# Minibinder design review: the RimM PRC barrel domain

The target is the PRC barrel domain of ribosome maturation factor RimM from Orientia tsutsugamushi. The site is a largely hydrophobic patch of strands and neighbouring loops, together with the domain's C-terminal tail.

Target sequence: DSEYYVANLNGIKVKNLEGEIIGKINNICNYNAGDIIEVVYNDGKKIMYPFTNEIFPQITEDFVVIVPPEFI

Starting binder, 79 residues: MNIVIMFDEKNKEFVVYYEEDGEIVEKRFSIKDLEKALRDISNLLRELGVSEKKIERAVKFLKEMAKEGKGYVPIEVPD

Backbone model:
């Protein structure tokens, strides 16, 4: 919730809105401006995201759901 | 590779995150002199391989972020 321990999310499965597992959390960096989550996708690609409710609307012990933002 | 720019509303700073040599790097730019911050970020983005068209678009979003005190800009950089 508001006090997630960083180690608890590493390796957690990442699902899309359809419930498909599309990757996992590779790293979490806690910064003063906000947390950055790095997701490694099934194809090996790593992408950094701001840790926001819009991008990660659901977080559980077993998985997180991602809604990726539009990149410029 | 991608770049994420966030706004630290408490400190009134843009915060740029990018990967360098496998590590995430954090760089901060105070908006006390907004034009200097935008210029310095533009130079950093150019060094990281972001096209001029994307830099111009990012600057528009950064100006709005500073006005609203919130938001982020995710940028994809081809390698």

In the starting design, the binder's first three strands cover target Tyr31, Ala33, Ile36, Met48 and Pro50, while its fourth strand runs along the target's tail, Pro69 to Ile72. All structures and binding effects here come from computation, not experiment. Each design is made from and compared with the baseline, the best design up to that point.

## 1. P74L

P74L is predicted to improve binding. On the binder's fourth strand, Pro74 rests against target Pro69 and Phe71. Leucine keeps Phe71 and the main-chain hydrogen bond to target Ile72, and trades Pro69 for Tyr49 and Pro50. Its longer nonpolar side chain probably fills this hydrophobic patch better. Nearby, binder Glu76 gains a salt bridge to target Lys45, while it and binder Lys54 lose hydrogen bonds to the Ile72 backbone. P74L enters the baseline.

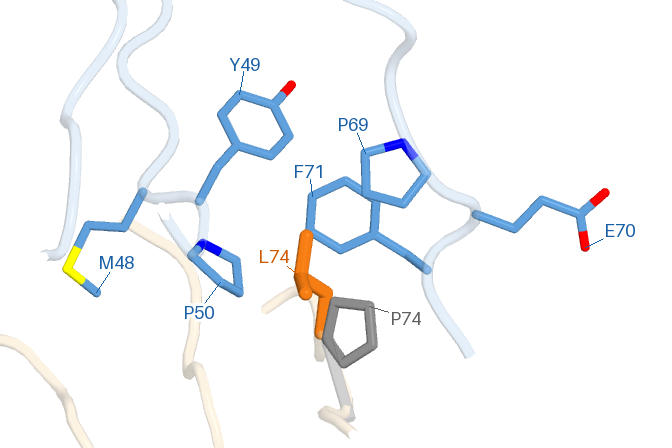
P74L, with the old side chain in gray, the new one in orange and target residues, including Tyr49, Pro50 and Phe71, in blue. In every panel, a dashed line is a polar contact in that particular model; the discussion ignores those that don't recur across predictions.

## 2. Y17W, R57Y, E76L

Together, Y17W, R57Y and E76L are predicted to impair binding severely. On the binder's second strand, Trp17 adds target Ala33 and Met48 to the tyrosine's contacts with Tyr31 and Ile36. Binder Tyr57 and Leu76 both settle against target Ile72, but the salt bridge to Lys45 disappears and the binder shifts on the target. Added bulk or lost charge could be responsible, and this design cannot separate them.

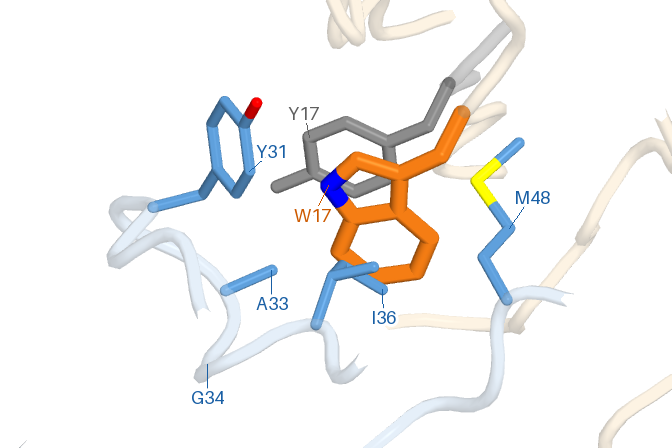
Y17W beside target Tyr31, Ala33, Ile36 and Met48.

## 3. R57K

R57K leaves predicted binding essentially unchanged. On the binder's second helix, lysine lies against target Ile72, which arginine only grazes. The swap keeps a long, positively charged side chain, which may explain the tolerance. Arg57 stays.

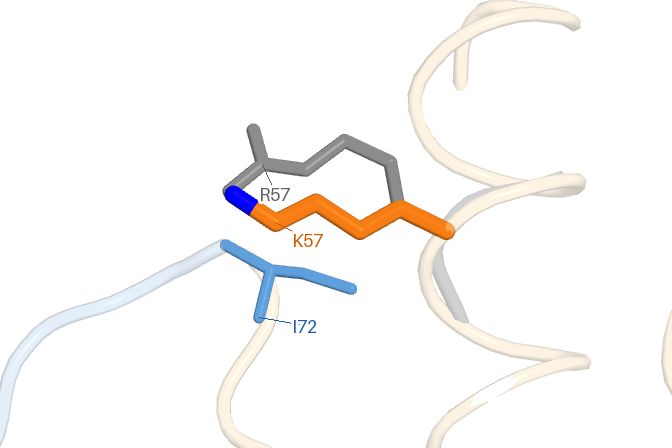
R57K next to target Ile72.

## 4. N2Q

N2Q is predicted to impair binding. In the binder's N-terminal loop, glutamine keeps asparagine's hydrogen bond to the target Met48 backbone and its packing with Ile47, Met48 and Phe71. Elsewhere, binder Met6 moves off target Pro50 toward Ala33, Gly34 and Ile36, and binder Val4 and Glu26 lose target Ile36 and Tyr31, respectively. Accommodating the extra methylene may disturb the surrounding fit.

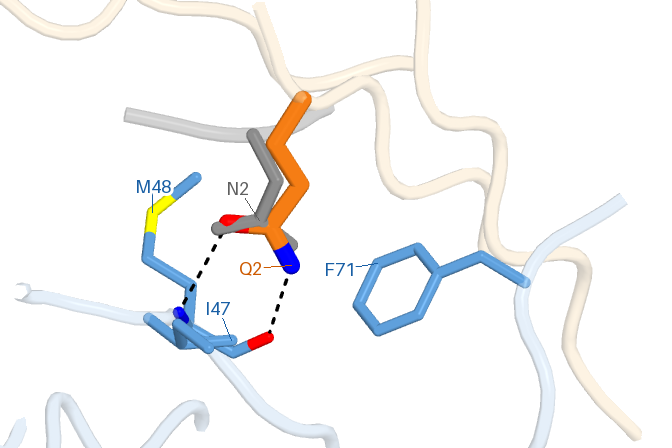
N2Q with target Ile47, Met48 and Phe71.

## 5. Y17F

With Y17F, binding is predicted to improve. The binder's ring still meets target Tyr31 and Ile36 and now reaches Met48 too. Removing the hydroxyl plausibly suits these nonpolar neighbours, since burying a polar group without a partner is costly. Y17F joins P74L in the baseline.

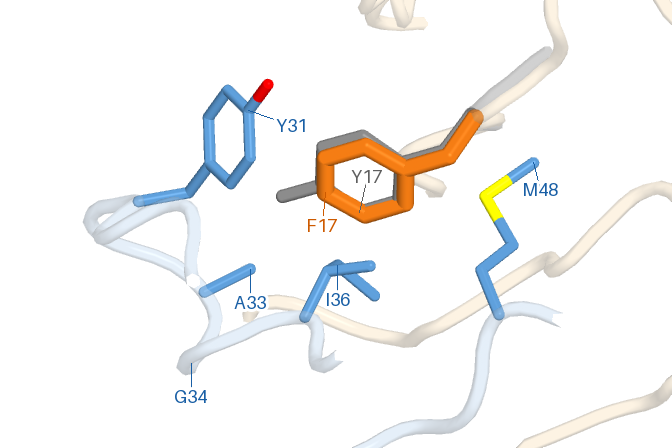
Y17F among target Tyr31, Ile36 and Met48.

## 6. N2T

N2T is predicted to impair binding sharply. Binder Thr2 still touches target Ile47 and Phe71 but lacks asparagine's hydrogen bond to the Met48 backbone. The short, branched side chain probably cannot support the geometry that bond needs.

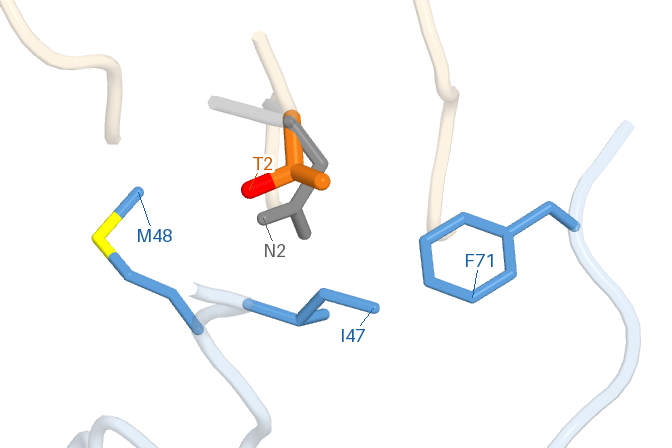
N2T alongside target Ile47, Met48 and Phe71.

## 7. L74F

The mutation L74F is predicted to impair binding greatly. In the current baseline, binder Leu74 nestles among target Tyr49, Pro50, Pro69 and Phe71. Phenylalanine loses Pro50, and binder Phe17 loses target Met48. The rigid ring seems to fit this space less well than leucine, although both are hydrophobic.

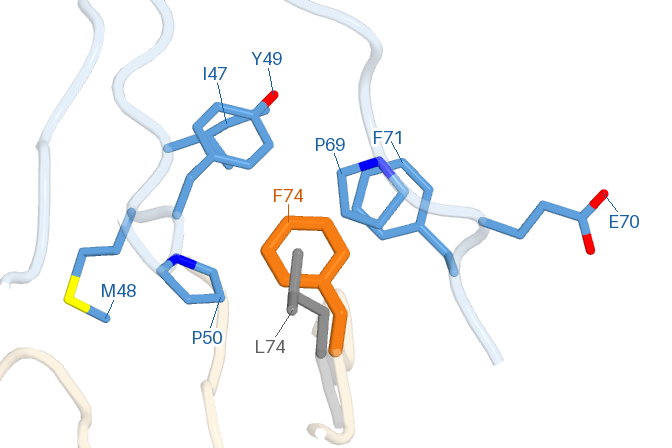
L74F amid target Tyr49, Pro50, Pro69 and Phe71.

## 8. M6V, N11R, E26P

The combination of M6V, N11R and E26P is predicted to improve binding. In a binder loop, Arg11 forms a hydrogen bond to the backbone of target Asn32, whereas Asn11 has no lasting contact. On the first strand, Val6 only brushes target Ala33 and Pro50, giving up methionine's firmer contact with Pro50. On the third, Pro26 lies against target Tyr31 just as glutamate does. Arginine's reach is a plausible contributor, but no mutation is tested alone. All three enter the baseline.

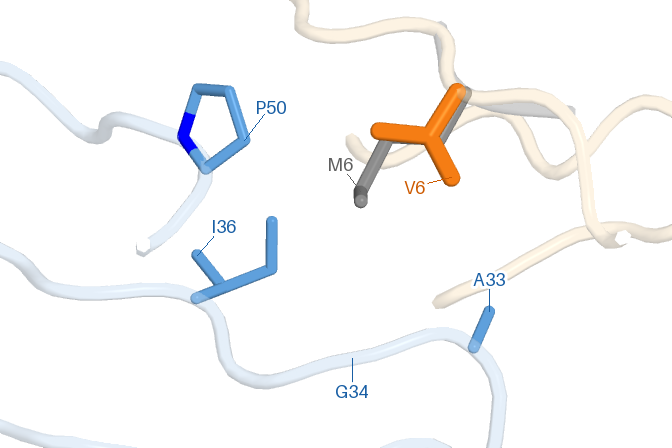
M6V near target Ala33, Ile36 and Pro50.

## 9. V4F

V4F is predicted to impair binding substantially. Val4, on the binder's first strand, sits against target Met48 and Pro50. Phenylalanine keeps both and adds Ile36, but binder Tyr72 loses target Pro69 and binder Leu74 loses target Pro50. The larger ring may wedge the fourth strand out of its seat.

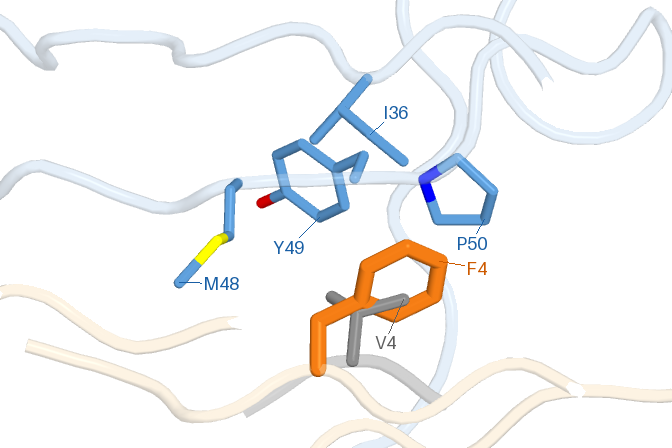
V4F facing target Ile36, Met48 and Pro50.

## 10. N2Y, Y18L, L74Y

Combining N2Y, Y18L and L74Y is predicted to impair binding heavily. Binder Tyr2 retains asparagine's contacts, Leu18 gives up a glancing touch on target Met48, and Tyr74 adds a hydrogen bond to the Met48 backbone. Binder Val4, however, comes away from target Met48 and Pro50. The new rings may prop the first strand off the surface despite added hydrogen bonds, though no single mutation can be blamed.

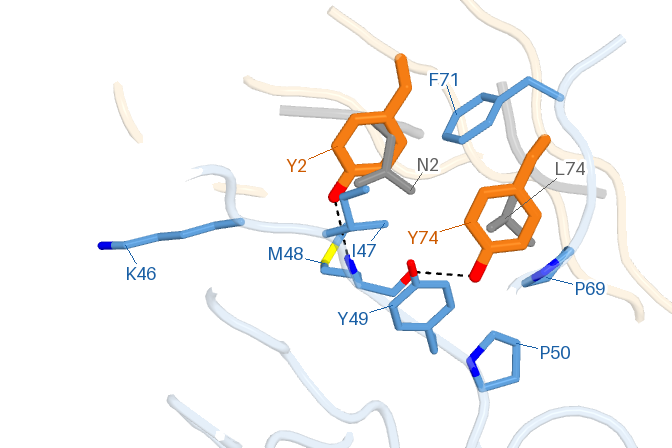
L74Y and N2Y with target Ile47, Met48, Tyr49, Pro50 and Phe71.

## 11. I24V, K54E, L74A

I24V, K54E and L74A are jointly predicted to impair binding by a wide margin. Binder Val24 keeps isoleucine's contacts with target Tyr31 and Met48, and binder position 54 skims target Ile72 with either charge. Ala74 keeps target Phe71 and the main-chain bond but loses Tyr49, Pro50 and Pro69. That lost packing is the likeliest cause, although it is not isolated.

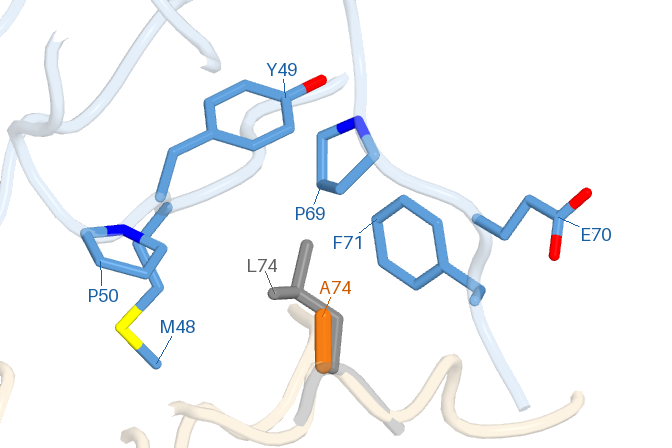
L74A with target Tyr49, Pro50, Pro69 and Phe71.

## 12. V25R, Y72W, V73A

V25R, Y72W and V73A make little difference to predicted binding. Binder position 25 stays clear of the target. On the fourth strand, Trp72 covers target Pro50, Ile55 and Pro69 as tyrosine does, exchanging Thr52 for Glu54, and Ala73 still meets target Ile72. The preserved packing may explain the tolerance. The baseline is kept.

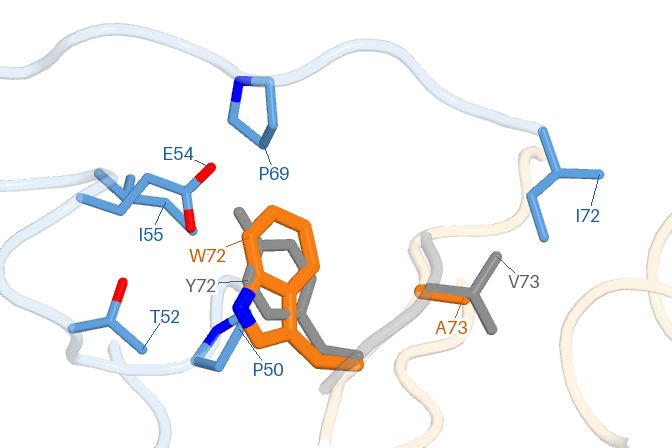
Y72W and V73A by target Pro50, Ile55, Pro69 and Ile72.

## 13. I24F, R57H, E76S

As a set, I24F, R57H and E76S are predicted to impair binding severely. On the binder's third strand, Phe24 keeps target Met48 and gains Glu38, but loses the hydrogen bond from its backbone to target Tyr31. Binder His57 loosens its contact with target Ile72, and Ser76 cannot form the salt bridge to target Lys45. Any of these losses could contribute.

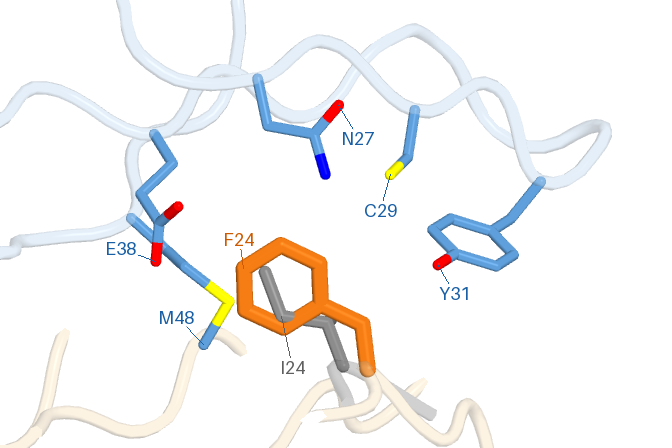
I24F near target Tyr31, Glu38 and Met48.

## 14. I75R

I75R is predicted to impair binding greatly. On the binder's fourth strand, arginine keeps isoleucine's contact with target Ile72 and adds a hydrogen bond to its backbone, while binder Val73 loses touch with that residue. A branched, nonpolar side chain may hold this strand against the tail better, outweighing the new bond.

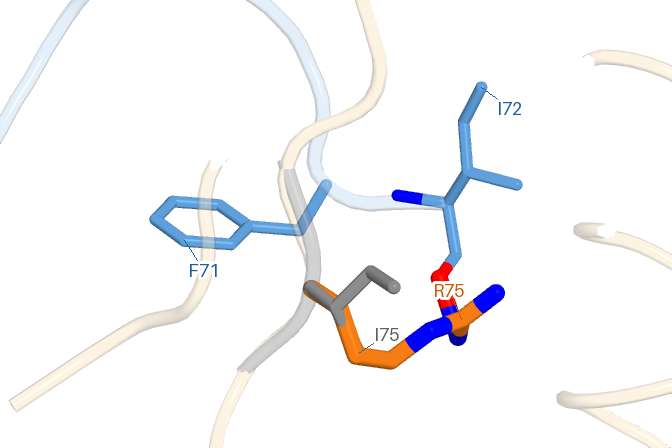
I75R beside target Phe71 and Ile72.

## 15. N2P

N2P is predicted to impair binding strongly. Like threonine, binder Pro2 keeps target Ile47 and Phe71 but loses the hydrogen bond to the Met48 backbone. Proline has no donor to offer, which supports the inference that this bond matters.

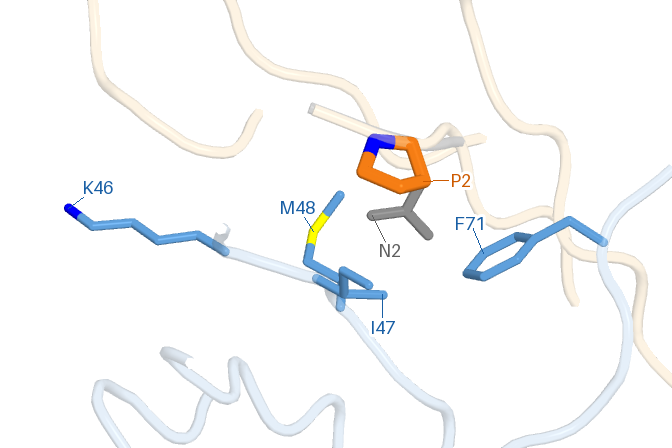
N2P next to target Ile47, Met48 and Phe71.

## 16. F61R

After F61R, predicted binding is about the same. Phe61, on the binder's second helix, leans on target Ile72, whereas arginine hardly reaches it. This contact appears to contribute little. Phe61 is retained.

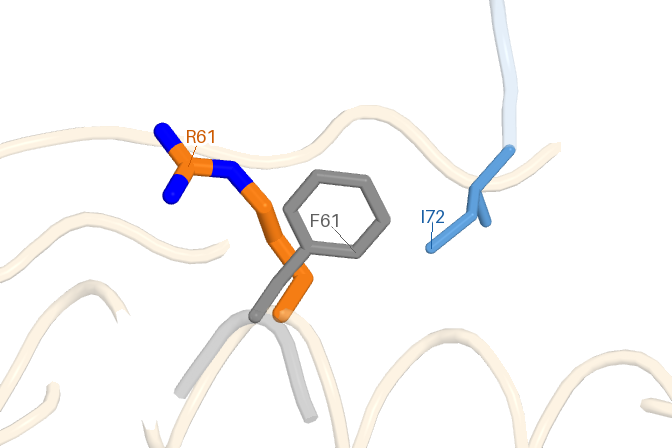
F61R with target Ile72.

## The best design

Design 8 is the best overall. It carries M6V, N11R, Y17F, E26P and P74L, has a confidently modelled interface, and is predicted to bind far better than the start.

Final sequence: MNIVIVFDEKRKEFVVFYEEDGEIVPKRFSIKDLEKALRDISNLLRELGVSEKKIERAVKFLKEMAKEGKGYVLIEVPD

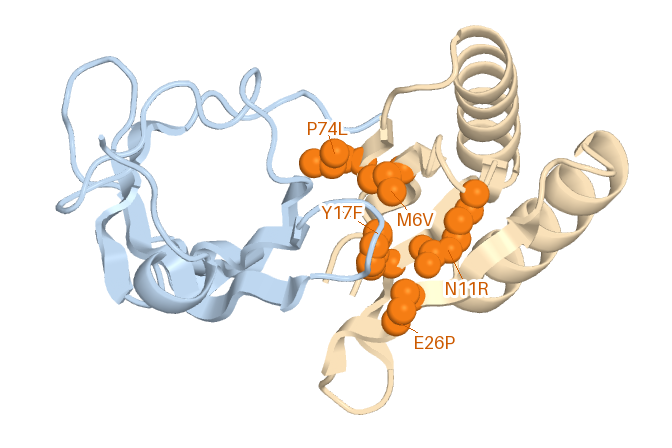
The final complex, with the target in pale blue, the binder in pale orange and side chains that differ from the start as orange spheres.

## What this target wants

The predictions favor closely fitted hydrophobic side chains over target Met48, Tyr49 and Pro50. At binder position 74, leucine does better than proline or phenylalanine, and combinations containing alanine or tyrosine fare poorly. Position 4 favors valine over phenylalanine, and position 17 phenylalanine over tyrosine. Along the target's tail, position 75 favors isoleucine over arginine, while binder position 72 appears to accept tyrosine or tryptophan.

Among polar contacts, the predictions most clearly favor binder Asn2 bonded to the target Met48 backbone, where even glutamine falls short. Binder Arg11 with target Asn32, the binder Ile24 backbone with target Tyr31, and binder Glu76 with target Lys45 also look worth keeping, though that evidence comes from combined mutations. Binder positions 57 and 61 tolerate the single swaps tried.

The changes to avoid are aromatic bulk at binder positions 4 and 74, replacement of Asn2, and new contacts that come at the cost of neighbouring strand packing.